Side-chain substitutions in a minibinder against a phage major tail protein

The target is a TP901-1 family phage major tail protein from Alistipes indistinctus, possibly a single domain of it: MPTPVITSENKILGNNFRLYLIEESTNTPIPTENNVSLSISNESIDSTDKRVNWAQFIDGVKGWTASEEFHYTQVKEDPGFKLVQKLISGDTRTQVIIGKISEEGDIAFKGYVRISGIDISAASNELMTCSMSLTGDGELEIVEKTAAA

The starting design is a 92-residue minibinder: SKKRLRRLLLILKFLLQNPEQMEEAFKGIPPPEKKSDFDFDQEMDEETIEELITWIFEQIQYYAIEFGIAAAVEVIQENIAKLKKILERLDN

Predicted complex (target, then binder):
Amino acid sequence: MPTPVITSENKILGNNFRLYLIEESTNTPIPTENNVSLSISNESIDSTDKRVNWAQFIDGVKGWTASEEFHYTQVKEDPGFKLVQKLISGDTRTQVIIGKISEEGDIAFKGYVRISGIDISAASNELMTCSMSLTGDGELEIVEKTAAA
Amino acid sequence: SKKRLRRLLLILKFLLQNPEQMEEAFKGIPPPEKKSDFDFDQEMDEETIEELITWIFEQIQYYAIEFGIAAAVEVIQENIAKLKKILERLDN
Repeated sequence: MPTPVITSENKILGNNFRLYLIEESTNTPIPTENNVSLSISNESIDSTDKRVNWAQFIDGVKGWTASEEFHYTQVKEDPGFKLVQKLISGDTRTQVIIGKISEEGDIAFKGYVRISGIDISAASNELMTCSMSLTGDGELEIVEKTAAA
Repeated sequence: SKKRLRRLLLILKFLLQNPEQMEEAFKGIPPPEKKSDFDFDQEMDEETIEELITWIFEQIQYYAIEFGIAAAVEVIQENIAKLKKILERLDN
């Protein structure tokens, strides 16, 4: 699968391709997100072809990973801090949407995630940056944004 | 089944919203053969659904490689309309 490169690197807080934390039917974006990527593994298919096999979504995608980068703060109500706390505590119910959901009819990807790596760093005179590697836990769904979300 | 056709519809909508995904996915491969027409009025059993899925992706690929993304977008729009009619038919 190509990793969709909708970069927030040039459009901080843009609503094109983002990670949203799902809690009690509320989708919360990470306001300080710098970058998100989504990768789908073709473990059940010979991977000599690196291009996306869109047909695999017909029967369900189960091998997938994501990466999420944002400026990290330790404010309890900050969605990024909350996301880190849920994942490092081993919360097996952490569910995300990755994609664009700003308009009705937008198509995005939904699934549960586990953390597989985390790096929190700060260079001199720079904001703290959190870079996370996420592994899909179960099926990655393709979903359409409805009006009354 | 209707679930597979609904997922196909969502994939086509995604490609329509993100046409650059088509260009990257088909970059550097040889153009496929031109496909003959598909009969959208036939009964949609599981074998026919498999053939439809394959036909649609190969048709999109053919037009994207041979005539560019704008032509592929038109093909996607036509197939979305036809899929909606099939799904409506199956609801009855």

The binder's first helix lies across the target's helical Trp54, Phe57 and Ile58 and its strand residues Ile107, Phe109 and Ile142, with the acidic Asp59, Glu139 and Glu144 nearby. Every structure and binding effect described here is computed, not measured. Each round modifies the parent, the best design so far, and substitutions always refer to the binder.

Round 1. As far as predicted binding goes, Ile53Gln is neutral. In the third helix, glutamine keeps isoleucine's contact with target Ile58 and adds Ala55 as the binder shifts. A hydrophobic residue seems unnecessary here. The parent is retained.

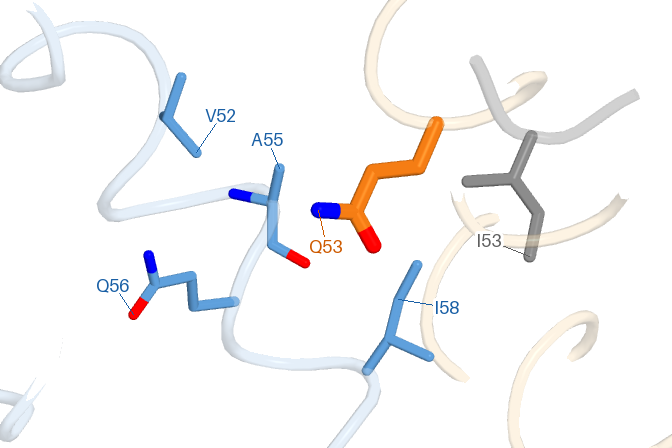
Ile53Gln near target Ala55 and Ile58, with the old side chain gray, the new one orange and target residues blue. These views use one predicted model apiece and draw its polar contacts as dashes; only those that persist from model to model count as bonds in the text.

Round 2. The Leu10Asp variant is predicted to bind less tightly than the parent. This first-helix leucine rests against target Ile142 and Glu144. Aspartate still reaches Ile142, but offers less nonpolar surface and brings a negative charge close to Glu144, both plausible costs.

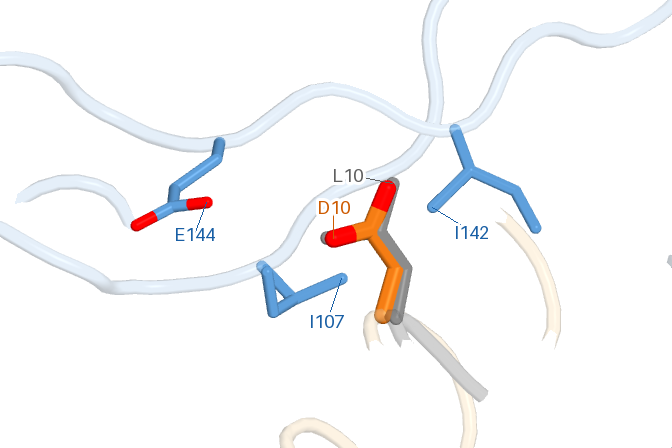
Leu10Asp with target Ile107, Ile142 and Glu144.

Round 3. Arg4Gln/Leu10Val loosens the binder's modelled grip. At the start of the first helix, a salt bridge to target Asp59 becomes a hydrogen bond. Val10 keeps target Ile142 and exchanges Glu144 for Ile107 and Val143. This round alone cannot apportion the loss.

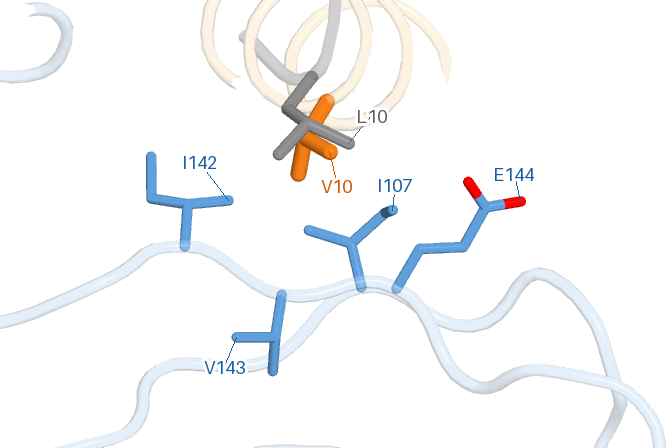
Leu10Val with target Ile107, Ile142, Val143 and Glu144.

Round 4. For Leu15Asn, the prediction is no real difference. Asparagine lies against target Trp54 as leucine does, suggesting that this first-helix position tolerates a polar group. The parent stands.

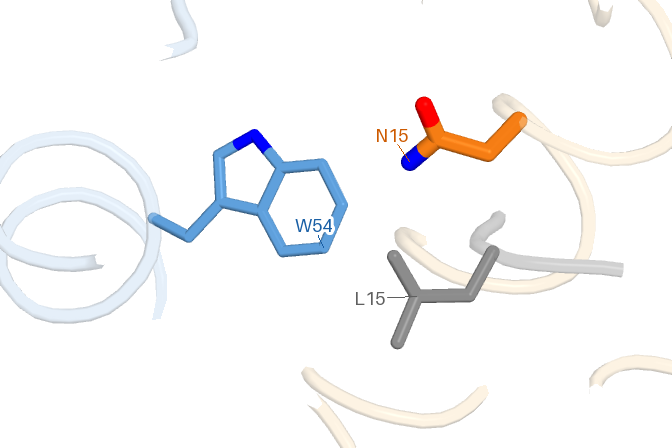
Leu15Asn beside target Trp54.

Round 5. Phe14Met is predicted to be detrimental to binding. The first-helix phenylalanine touches target Trp54, Ile107 and Phe109. Methionine trades Trp54 for Ile6, and binder Gln17 loses its hydrogen bond to the target's Ile107 backbone. A flexible chain probably fills this partly aromatic site less well than a ring.

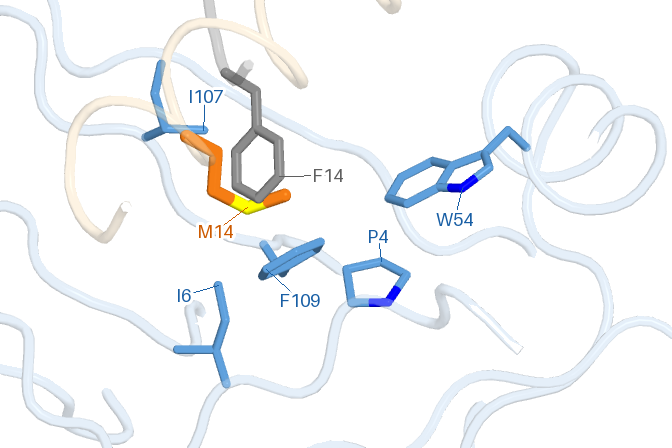
Phe14Met among target Ile6, Trp54, Ile107 and Phe109.

Round 6. The Leu10Ile/Phe14Leu variant is expected to bind far less tightly than the parent. Ile10 adds contacts with target Ile107 and Val143, while Leu14 keeps Trp54 and Ile107 but misses Phe109. The result is consistent with a need for the ring, although neither substitution is isolated.

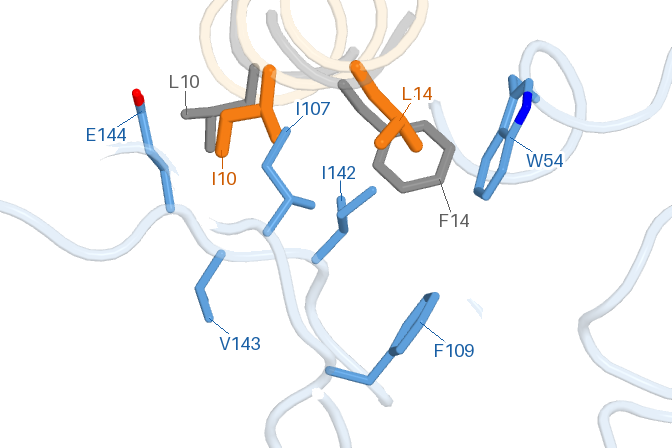
Leu10Ile/Phe14Leu with target Trp54, Ile107, Phe109 and Ile142.

Round 7. With Arg7Phe, the computed hold on the target weakens. The first-helix arginine touches target Ile58, hydrogen-bonds to its backbone and pairs with Glu139. Phenylalanine gives up both polar interactions and meets target Phe57, Ile58 and Ile142. The surface is suitably nonpolar, but the bulky ring may fit it poorly.

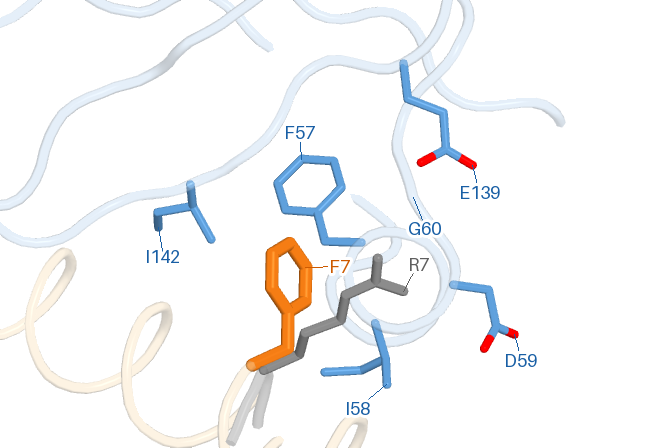
Arg7Phe with target Phe57, Ile58, Glu139 and Ile142.

Round 8. Leu15Glu is predicted to make little difference. Glutamate preserves the contact with target Trp54 and adds a hydrogen bond to it, while binder Gln17 loses its bond to the target's Gly105 backbone. Position 15 evidently accepts a charge too, but the parent is kept.

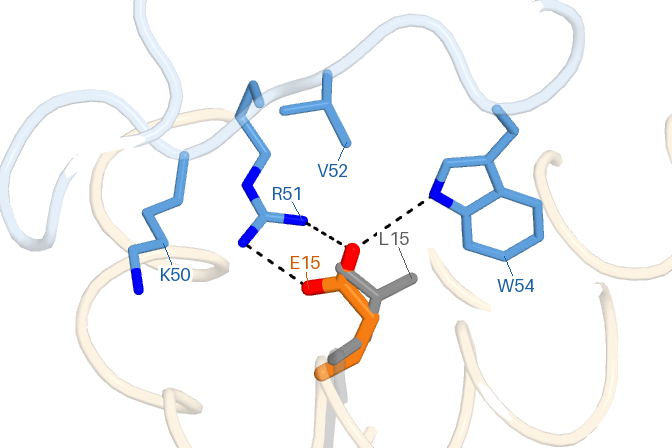
Leu15Glu near target Arg51 and Trp54.

Round 9. On its own, Arg4Gln is neutral for predicted binding and is not adopted. Glutamine stays against target Ile58, and its hydrogen bond to Asp59 appears to stand in for the salt bridge. This points to Leu10Val as the likely liability in round 3.

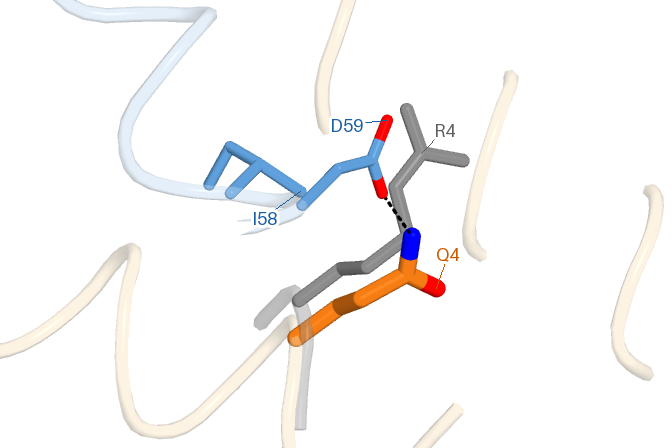
Arg4Gln with target Ile58 and Asp59.

Round 10. The Arg7Lys/Phe14Met variant binds far more weakly than the parent in the model. Lysine keeps the salt bridge to target Glu139, but its backbone hydrogen bond moves from Ile58 to Asp59. Met14 again misses target Trp54. The loss exceeds that of Phe14Met alone, so lysine probably adds to it, at least in this combination.

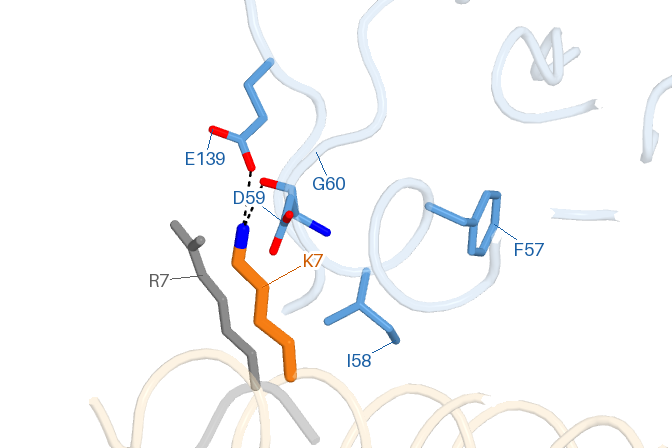
Arg7Lys with target Ile58, Asp59 and Glu139.

Round 11. Arg4Ile slackens the predicted grip. Isoleucine still touches target Ile58 but cannot bond with Asp59. Since glutamine is tolerated, position 4 seems to need a hydrogen-bond donor more than a positive charge.

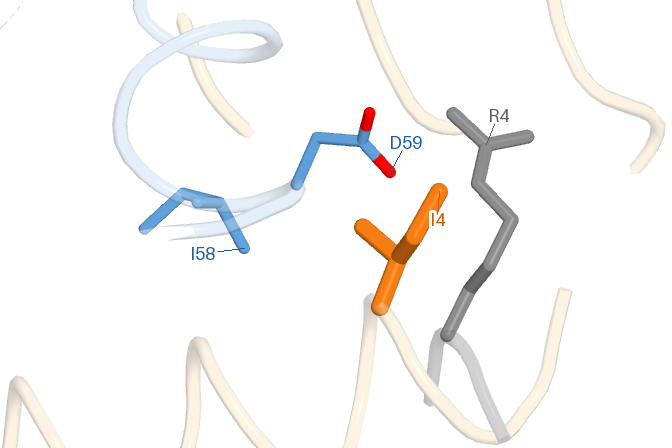
Arg4Ile beside target Ile58 and Asp59.

Round 12. For Phe57Ser, the computed verdict is about the same as for the parent, which remains. The third-helix phenylalanine lies against target Trp54 and Ala55, whereas serine makes no lasting contact. Unlike Phe14, this ring appears dispensable.

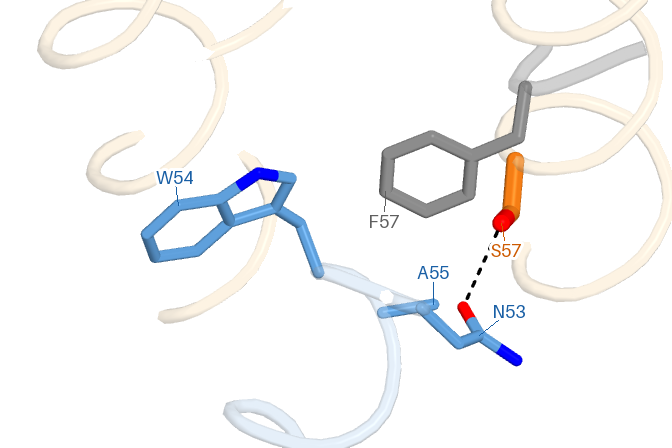
Phe57Ser near target Trp54 and Ala55.

Round 13. In terms of predicted binding, Arg7Val is beneficial. Valine forgoes arginine's backbone hydrogen bond and its salt bridge to target Glu139, and nestles against target Phe57 and Ile58. Given the result with phenylalanine, compact size probably matters as well as hydrophobicity. This variant becomes the parent.

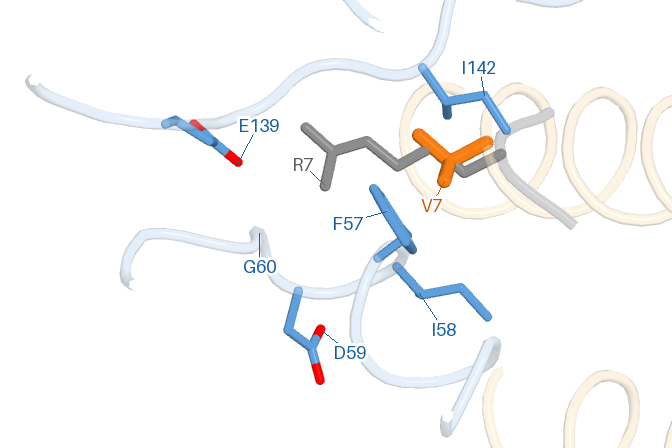
Arg7Val with target Phe57, Ile58 and Glu139.

Round 14. The Ala25Asn/Pro32Phe variant is predicted to bind more tightly than the new parent. In the second helix, alanine only grazes target Arg51, whereas asparagine hydrogen-bonds to target Trp54 and the Val52 backbone. Binder Asn18 and Glu24 also reach target Gly14 and Leu13, respectively. Loop position 32 makes no persistent contact with either side chain. Asn25 is the more obvious contributor, but is not tested alone. Both substitutions are carried forward.

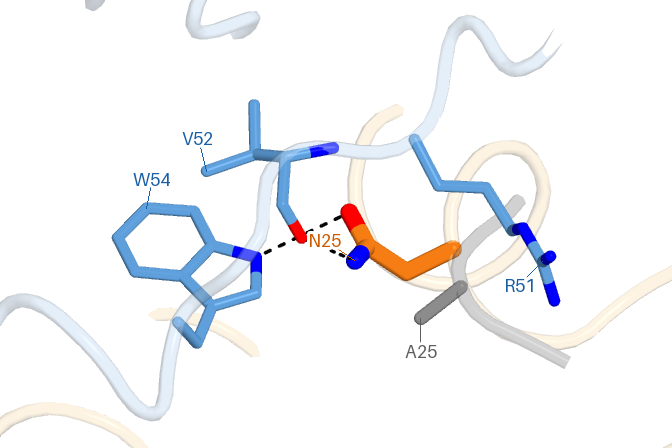
Ala25Asn with target Arg51, Val52 and Trp54.

Round 15. Ile11Leu/Gln17His greatly loosens the modelled grip. In the first helix, residue 11 leaves target Trp54 and Ile58 for Phe57 and Ile142. Histidine loses glutamine's hydrogen bonds to the target's Gly105 and Ile107 backbone and only brushes that strand. Binder Asn18 and Glu20 also lose contacts with the target loop from Leu13 to Asn15.

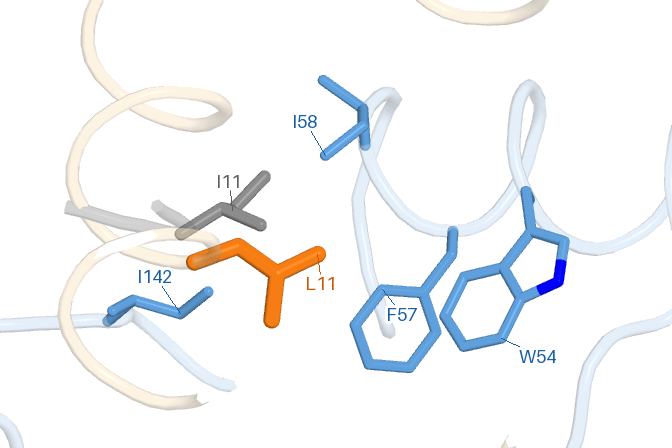
Ile11Leu with target Trp54, Phe57, Ile58 and Ile142.

Round 16. For Ile11Leu/Gln21Glu, no clear change in binding is predicted. Here Leu11 keeps target Trp54 and Ile58 while adding Phe57 and Ile142. In the second helix, Glu21 retains glutamine's bond to the target's Leu13 backbone and gains one to Trp54, but binder Asn25 loses its bond to Val52. Leucine can thus be accommodated, which casts suspicion on Gln17His in round 15, unless Glu21 is compensating. The parent is unchanged.

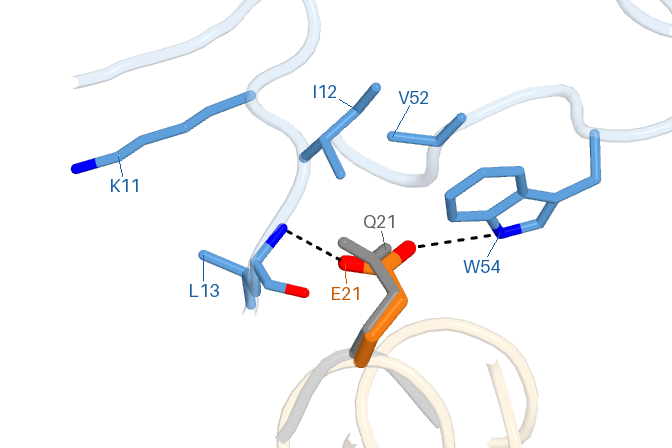
Gln21Glu with target Leu13, Val52 and Trp54.

Round 17. Thr54Gln/Leu87Val is strongly detrimental to predicted binding. Neither original residue, in the third and fourth helices respectively, holds a steady contact, nor does Val87. Gln54 reaches target Ile45 and Trp54 and bonds to the Val52 and Trp54 backbone. However, the binder moves: its Ile11 and Phe14 lose Trp54, its Val7 loses target Phe57, and its Lys35 approaches the like-charged target Arg51. These disruptions probably outweigh the new bonds, though neither substitution can be singled out.

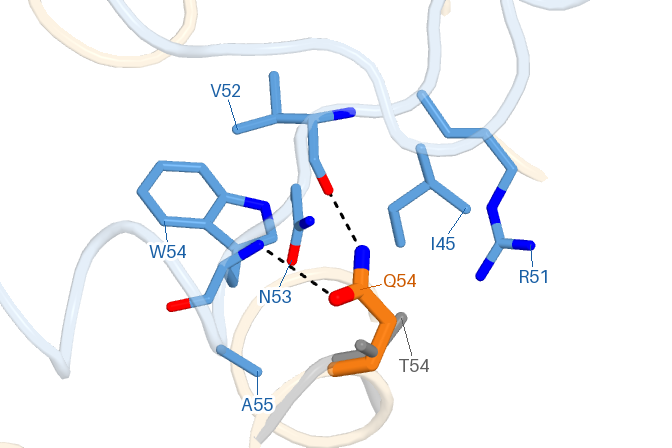
Thr54Gln near target Ile45, Val52 and Trp54, with the old binder laid onto the new pose.

The best design is that of round 14, which carries Arg7Val/Ala25Asn/Pro32Phe and is predicted to bind far better than the start, with a confidently modelled interface: SKKRLRVLLLILKFLLQNPEQMEENFKGIPPFEKKSDFDFDQEMDEETIEELITWIFEQIQYYAIEFGIAAAVEVIQENIAKLKKILERLDN

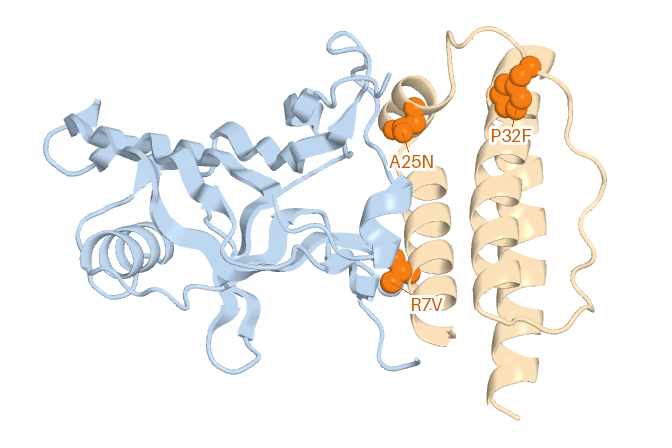
The final complex, with the target pale blue, the binder pale orange and side chains that differ from the start as orange spheres.

The predictions favor a nonpolar face on the binder's first helix: compact valine at 7 against target Phe57 and Ile58, leucine at 10 against Ile142, isoleucine or possibly leucine at 11 against Trp54 and Ile58, and phenylalanine at 14 among Trp54, Ile107 and Phe109. Around it, they favor hydrogen-bonding side chains: arginine or glutamine at 4 for target Asp59, glutamine at 17 for the Gly105 and Ile107 backbone, and asparagine at 25, tested only with Phe32, for Val52 and Trp54. Binder positions 15, 53 and 57 tolerate polar replacements. The models argue against a nonpolar residue at 4, a bulky ring at 7, an acid at 10, loss of the ring at 14, and new peripheral contacts that come at the cost of the first helix's hold on target Trp54.